# Designing a nanobody against a BsuPI domain

The target was an intracellular proteinase inhibitor BsuPI domain-containing protein from Halobacteria, possibly just one domain of it.

Target sequence: MLDATLTVEPGEAGLALRLTVENTGDGPVSLSFSDGQRAEFVVERPDGGEVWRWSEGRSFTMALGNEELRPGETREFEATWEGAESGEYVVRGWLVAREADAEAEMRVTV

Starting nanobody, numbered sequentially along the chain: QVQLVESGGGLAQAGGSLRLSCAASGRISSSTVFAWFRQPPGKEREFVAAGFFSFDLTYYADSVKGRFTISRDNAKNTVYLQMNSLKPEDTAVYYCAALERVLTGNERYYDYWGQGTQVTVSS

Co-folded model of the target and the binder:
Amino acid sequence: MLDATLTVEPGEAGLALRLTVENTGDGPVSLSFSDGQRAEFVVERPDGGEVWRWSEGRSFTMALGNEELRPGETREFEATWEGAESGEYVVRGWLVAREADAEAEMRVTV
Amino acid sequence: QVQLVESGGGLAQAGGSLRLSCAASGRISSSTVFAWFRQPPGKEREFVAAGFFSFDLTYYADSVKGRFTISRDNAKNTVYLQMNSLKPEDTAVYYCAALERVLTGNERYYDYWGQGTQVTVSS
Repeated sequence: MLDATLTVEPGEAGLALRLTVENTGDGPVSLSFSDGQRAEFVVERPDGGEVWRWSEGRSFTMALGNEELRPGETREFEATWEGAESGEYVVRGWLVAREADAEAEMRVTV
Repeated sequence: QVQLVESGGGLAQAGGSLRLSCAASGRISSSTVFAWFRQPPGKEREFVAAGFFSFDLTYYADSVKGRFTISRDNAKNTVYLQMNSLKPEDTAVYYCAALERVLTGNERYYDYWGQGTQVTVSS
């Protein structure tokens, strides 16, 4: 069982987003990745489409990845949304492995 | 070294309003995030709302969005939860909580907690 938590920390460069994934179960979780990307972050308007995606414009290795998360272990992933404007948004973050649903969202007013 | 004291709980009718207060004292800074959590009878404590007021960031649980408003009076170091359009499902002990530097709904991040105030909404 994976639990995912989003946190938002404001700063000079914009909003720092962190996804923390924890194995709260009693057995190991195997994670398979199709490339070098491990997590994704998006920001959407509540009534509209996506306004920002962390992976856009980024390059990842094309190597397959495999990881194991033992009970109690965590992984953390960070992104910064630099162009944040005032408004209402849904921030989403998730682990891009196919074996596990580890995602979180936060409806934030900026 | 933050102390939080809730007040303003009580009995309300469905459709009514209440305003909870959280008096904060101690080492409060512009980086302090305040939140409200609630524990309904027989259920686990759940997130209600949080504010990172120095950056005008707020976050609400879906179940209260549009009905509840978190706010702060900087002059008094008091945080409020305005609860409108109350429903019997809002019956719970409400807790004020505080944390430094990050906005989140995960209660495990919150270092400081009040003792809670009971809200009861009758149908």

Every structure and outcome here was predicted by computation, and none was measured in the laboratory.

## F52->V + Y59->V + N106->R

In the starting nanobody, F52 and Y59 of CDR2 lay against target P10 and M106, respectively, while N106 of CDR3 hydrogen-bonded to target T5. With all three replaced, predicted binding was reduced, so the starting nanobody remained the parent sequence.

V52 still touched target P10, V59 additionally reached target V108, and R106 added a salt bridge to target D3 and a hydrogen bond to the A4 backbone. But binder T104 lost its hold on target L6 and T7, which may have outweighed those gains.

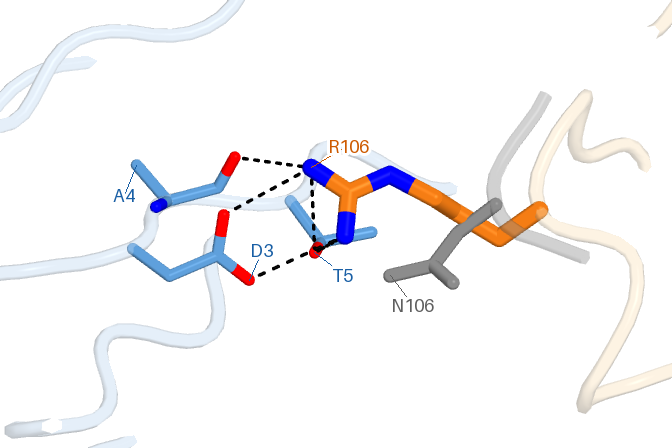
N106->R beside target D3, A4 and T5, with the old side chain gray, the new one orange and target residues blue. These views use one predicted model apiece and draw its polar contacts as dashes; the discussion ignores those that don't recur across predictions.

## F52->H + L103->Y

Binder F52 rested on target P10, while L103 touched target M106 and made a backbone hydrogen bond with V8. Predicted affinity was far lower with histidine and tyrosine there, and the design was dropped.

No reliable binding pose emerged. Histidine may have been too polar for the proline, or tyrosine too bulky where the backbones met.

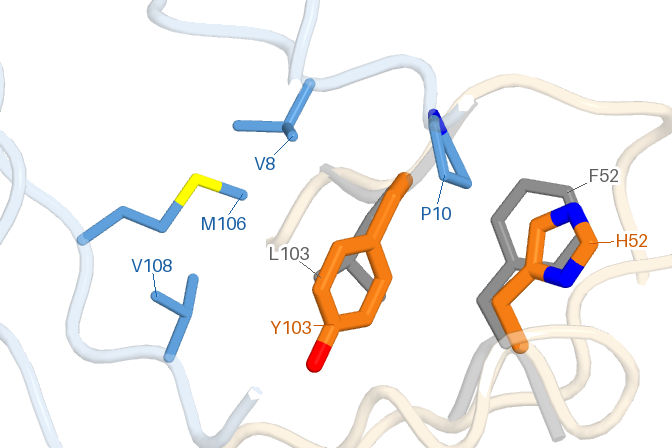
L103->Y + F52->H with target V8, P10, M106 and V108.

## F52->L + D56->V + T58->Q

These substitutions all fell in CDR2, where F52 met target P10, D56 grazed target T109 and V110, and T58 paired its backbone with target T109. Predicted binding was reduced, and the parent sequence stayed.

The new residues kept the same contacts, and binder R101 and L103 even gained some, so contacts did not explain the decline. Leucine may have covered the proline less well than an aromatic ring.

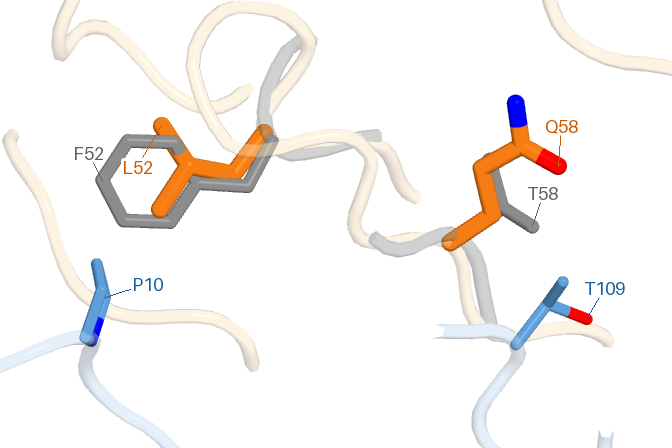
T58->Q + F52->L with target P10 and T109.

## F55->W + L57->I

Also in CDR2, F55 leaned on target P10, and L57 on target P10, L15 and V110. This pair of substitutions improved predicted binding, and the design became the parent sequence.

W55 extended across target P10 to G11. I57 kept target P10 and V110 but gave up L15, and framework D62 lost its salt bridge to target R107. Tryptophan's broader ring plausibly compensated, although neither substitution was tested alone.

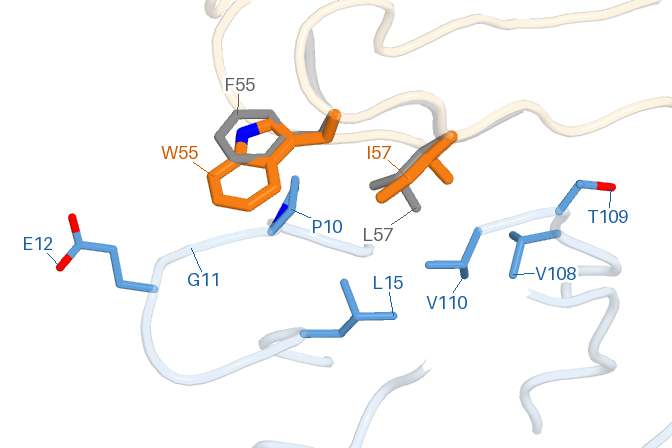
L57->I + F55->W near target P10, G11, L15 and V110.

## F52->Y + Y59->M + G105->S

Binder F52 sat on target P10 and Y59 on target M106, while G105 in CDR3 had no consistent partner. Predicted affinity was higher, and all three substitutions were carried forward.

Y52 kept an aromatic ring on the proline, M59 touched both target M106 and V108, and S105 still lacked a partner. Binder D62 regained its salt bridge, while K65 and L103 lost their packing against target R107 and M106, respectively. Flexible methionine may have fitted this hydrophobic patch better, but the gain belonged to the group.

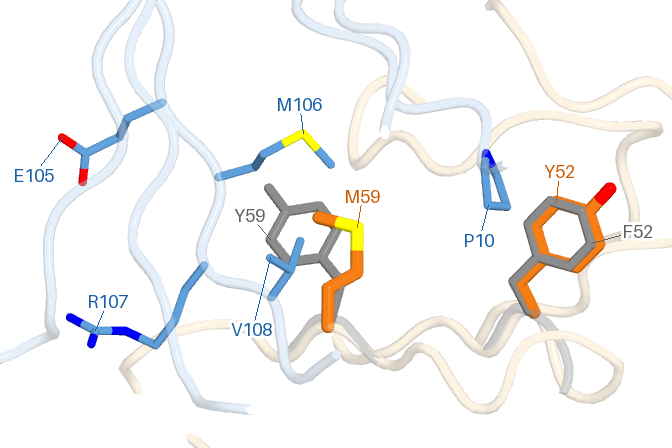
Y59->M + F52->Y near target P10, M106 and V108.

## T58->M + V102->P + N106->G

Binder T58 paired with the backbone of target T109, V102 lay across target T7 and E9, and N106 hydrogen-bonded to target T5. Predicted binding was greatly reduced, leaving the parent sequence in place.

M58 and P102 preserved their contacts, but G106 only brushed target T5, and binder Y109 came away from it. The framework lost its salt bridges to target R107 and E88, despite gaining other contacts. Proline and glycine might have reshaped CDR3 enough to shift the whole nanobody.

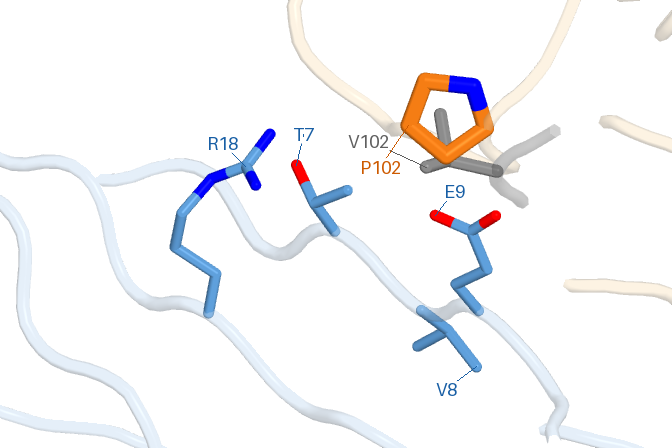
V102->P with target T7, V8, E9 and R18.

## V102->T + N106->R

Here the substitutions stayed within CDR3, at V102, over target T7 and E9, and at N106, on target T5. The design had lower predicted affinity and was set aside.

R106 again reached target D3 and A4. However, T102 lost target E9, and binder R108 lost its salt bridge to target E22. In both designs containing R106, its new bonds came with losses nearby, suggesting that the loop accommodated it poorly.

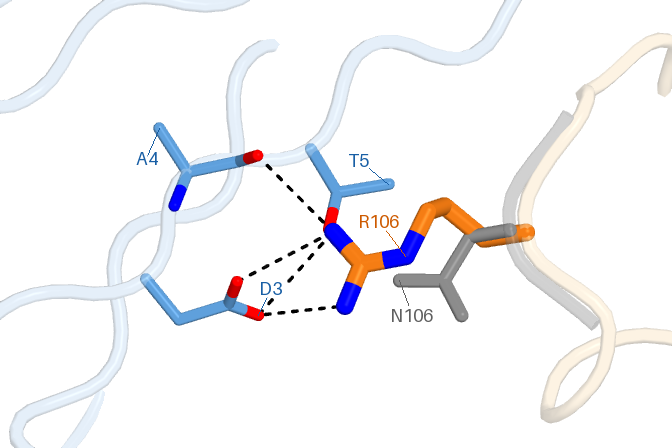
N106->R with target D3, A4 and T5.

## W55->N + M59->Y

Binder W55 covered target P10 and G11, and M59 spanned target M106 and V108. Shrinking the first and restoring tyrosine at the second sharply reduced predicted binding, so neither substitution was kept.

N55 lost target G11, and Y59 lost target V108. Less nonpolar surface was probably buried, though each position's share of the cost was unclear.

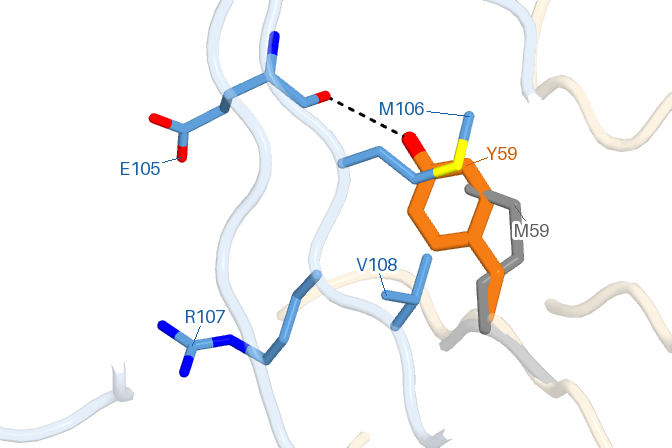
M59->Y with target E105, M106, R107 and V108.

## V102->R + L103->F + Y109->D

In CDR3, V102 touched target T7 and E9, L103 paired with the backbone of target V8, and Y109 rested on target T5 and T7. Predicted affinity came out far lower, and the parent sequence stood.

The nanobody could not be placed with confidence. As with tyrosine earlier, a ring at binder position 103 may have crowded the backbone pairing, although the new charges could also have been responsible.

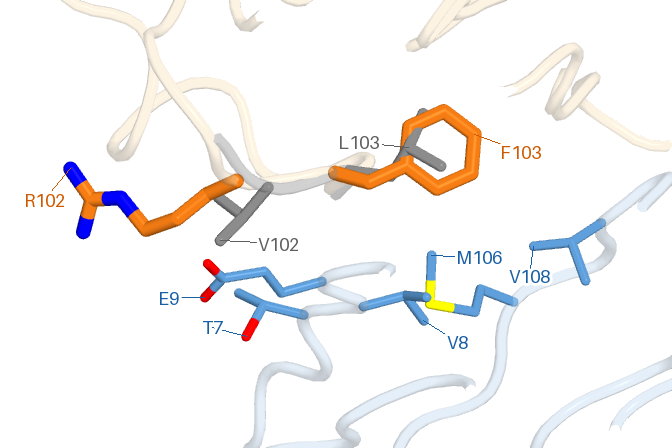
L103->F + V102->R, overlaid on the parent pose, with target T7, V8, E9, M106 and V108.

## Y52->L + I57->H + T104->I

Binder Y52 and I57 shared target P10, with I57 also touching target V110. In CDR3, T104 hydrogen-bonded to the backbone of target L6 and lay against T7. Predicted binding was strongly reduced, and the design was discarded.

Its pose was too uncertain to read. Isoleucine lacked the hydroxyl for threonine's hydrogen bond, one plausible cost alongside poorer packing around the proline.

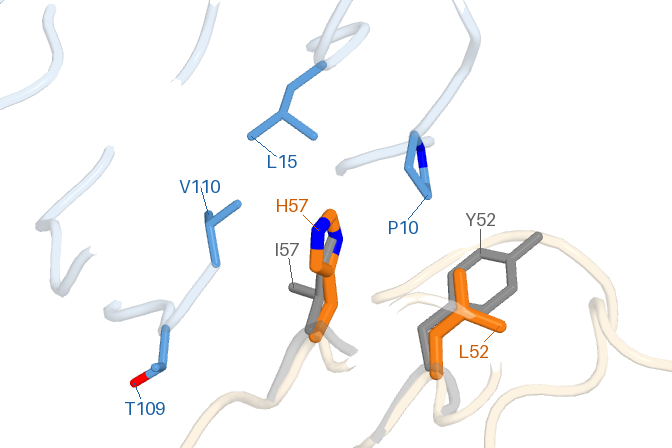
I57->H + Y52->L, overlaid on the parent pose, with target P10, L15, T109 and V110.

## N106->L + R108->V

This design made two polar CDR3 residues hydrophobic: N106, hydrogen-bonded to target T5, and R108, salt-bridged to target E22. The result was much lower predicted affinity, and the parent sequence was retained.

No dependable complex was predicted. Neither new side chain could form those bonds, so this polar, acidic patch was probably left without suitable partners.

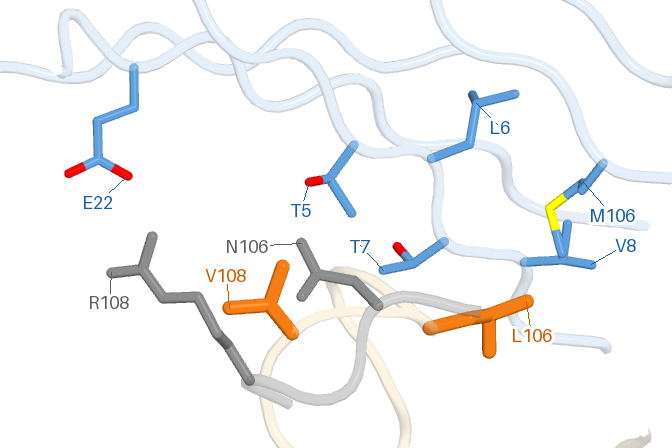
N106->L + R108->V, overlaid on the parent pose, near target T5, T7 and E22.

## M59->Q + V102->M + Y109->T

Binder M59 contacted target M106 and V108, V102 contacted target T7 and E9, and Y109 covered target T5 and T7. Predicted binding was reduced, and the substitutions were not adopted.

Q59 kept methionine's partners, but with a more polar side chain. M102 lost target E9, and T109 made no lasting contact. New contacts from binder Y60 and K65 to target R107 apparently did not make up for the lost packing.

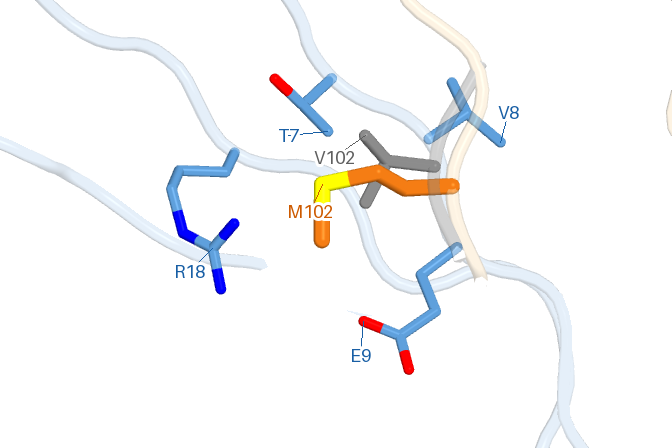
V102->M with target T7, V8, E9 and R18.

## I57->Q + M59->L + T104->L

Binder I57 sat against target P10 and V110, M59 against target M106 and V108, and T104 held target L6 and T7. With these replaced, predicted affinity was far lower, so the parent sequence carried on.

There was no trustworthy pose to inspect. Removal of the binder's T104 hydroxyl was again a suspect, as was placing polar glutamine on a hydrophobic patch.

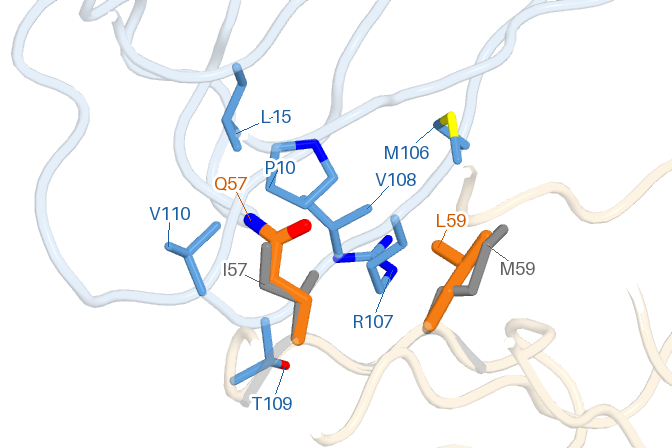
I57->Q + M59->L, overlaid on the parent pose, near target P10, M106, V108 and V110.

## L103->I + N106->Q + R108->K

In CDR3, L103 paired with the backbone of target V8, N106 hydrogen-bonded to target T5, and R108 formed a salt bridge with target E22. Predicted binding was improved, making this design the new parent sequence.

I103 kept the backbone bond and also packed against target V8, while K108 reached both target D3 and E22. Q106 still touched target T5, but the hydrogen bond now came from binder Y109. Together, the substitutions seemed to refine the fit while preserving each position's chemistry.

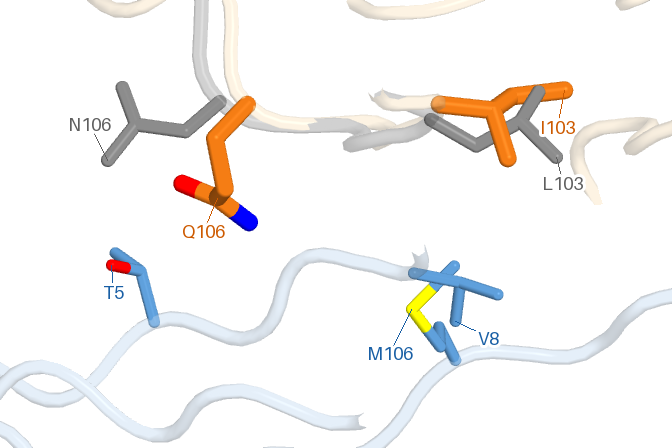
L103->I + N106->Q with target T5, V8 and M106.

## W55->M + T104->I

Binder W55 lay over target P10 and G11, while T104 touched target T7 and hydrogen-bonded to the L6 backbone. These substitutions greatly reduced predicted binding and were left behind.

The pose was unresolved, as in every design that replaced binder T104. That pattern pointed to its hydroxyl, but T104 was never changed alone, and losing the tryptophan could have mattered too.

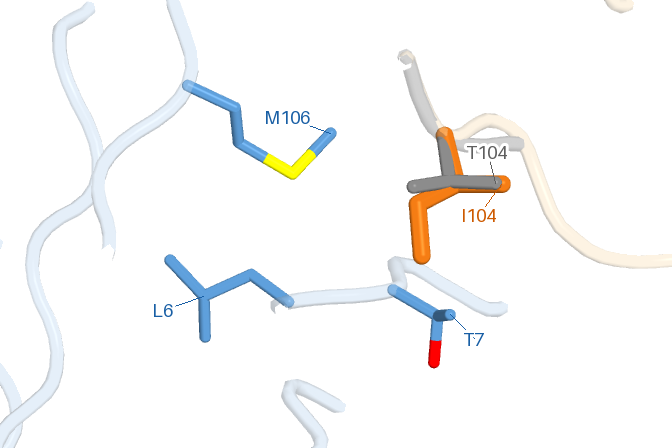
T104->I, overlaid on the parent pose, with target L6, T7 and M106.

## Y52->T + I103->L

Binder Y52 rested on target P10, and I103 both packed against and hydrogen-bonded to target V8. Predicted affinity was much lower, and the parent sequence was kept.

No convincing pose was found. Since leucine at binder position 103 had been compatible with earlier parent sequences, losing the aromatic ring at 52 seemed the likelier cause.

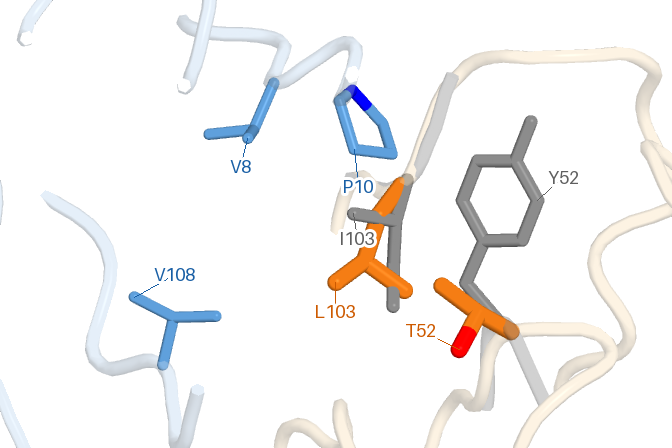
I103->L + Y52->T, overlaid on the parent pose, with target V8, P10 and V108.

## What the predictions favored

The best design combined F52->Y + F55->W + L57->I + Y59->M + L103->I + G105->S + N106->Q + R108->K. Its interface was modelled confidently, and its predicted affinity was far higher than that of the starting nanobody.

Final sequence: QVQLVESGGGLAQAGGSLRLSCAASGRISSSTVFAWFRQPPGKEREFVAAGYFSWDITMYADSVKGRFTISRDNAKNTVYLQMNSLKPEDTAVYYCAALERVITSQEKYYDYWGQGTQVTVSS

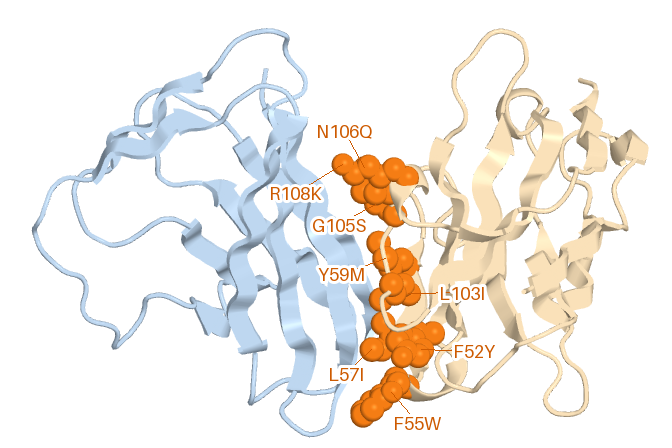
The whole final complex, with the target pale blue, the binder pale orange and side chains that differ from the start as orange spheres.

So what did this target want? Substitutions always came in groups, so each preference was an inference. In CDR2, the predictions favored large aromatics at 52 and 55 and isoleucine at 57 around target P10, plus methionine at 59 across target M106 and V108. Binder T58 and I103 anchored the loops through backbone hydrogen bonds to target strands, while framework D62 and K65 paired with target R107 and E88.

In CDR3, they favored compact aliphatic side chains at 102 and 103, threonine at 104 for the target L6 backbone, and a neutral amide at 106 against target T5. They also favored a positive charge at 108 near target D3 and E22, and tyrosine at 109 over target T5 and T7.

The predictions argued against removing the binder's aromatic rings, making 57 or 59 polar, putting a ring at 103 or arginine at 106, and making 104, 106 or 108 hydrophobic.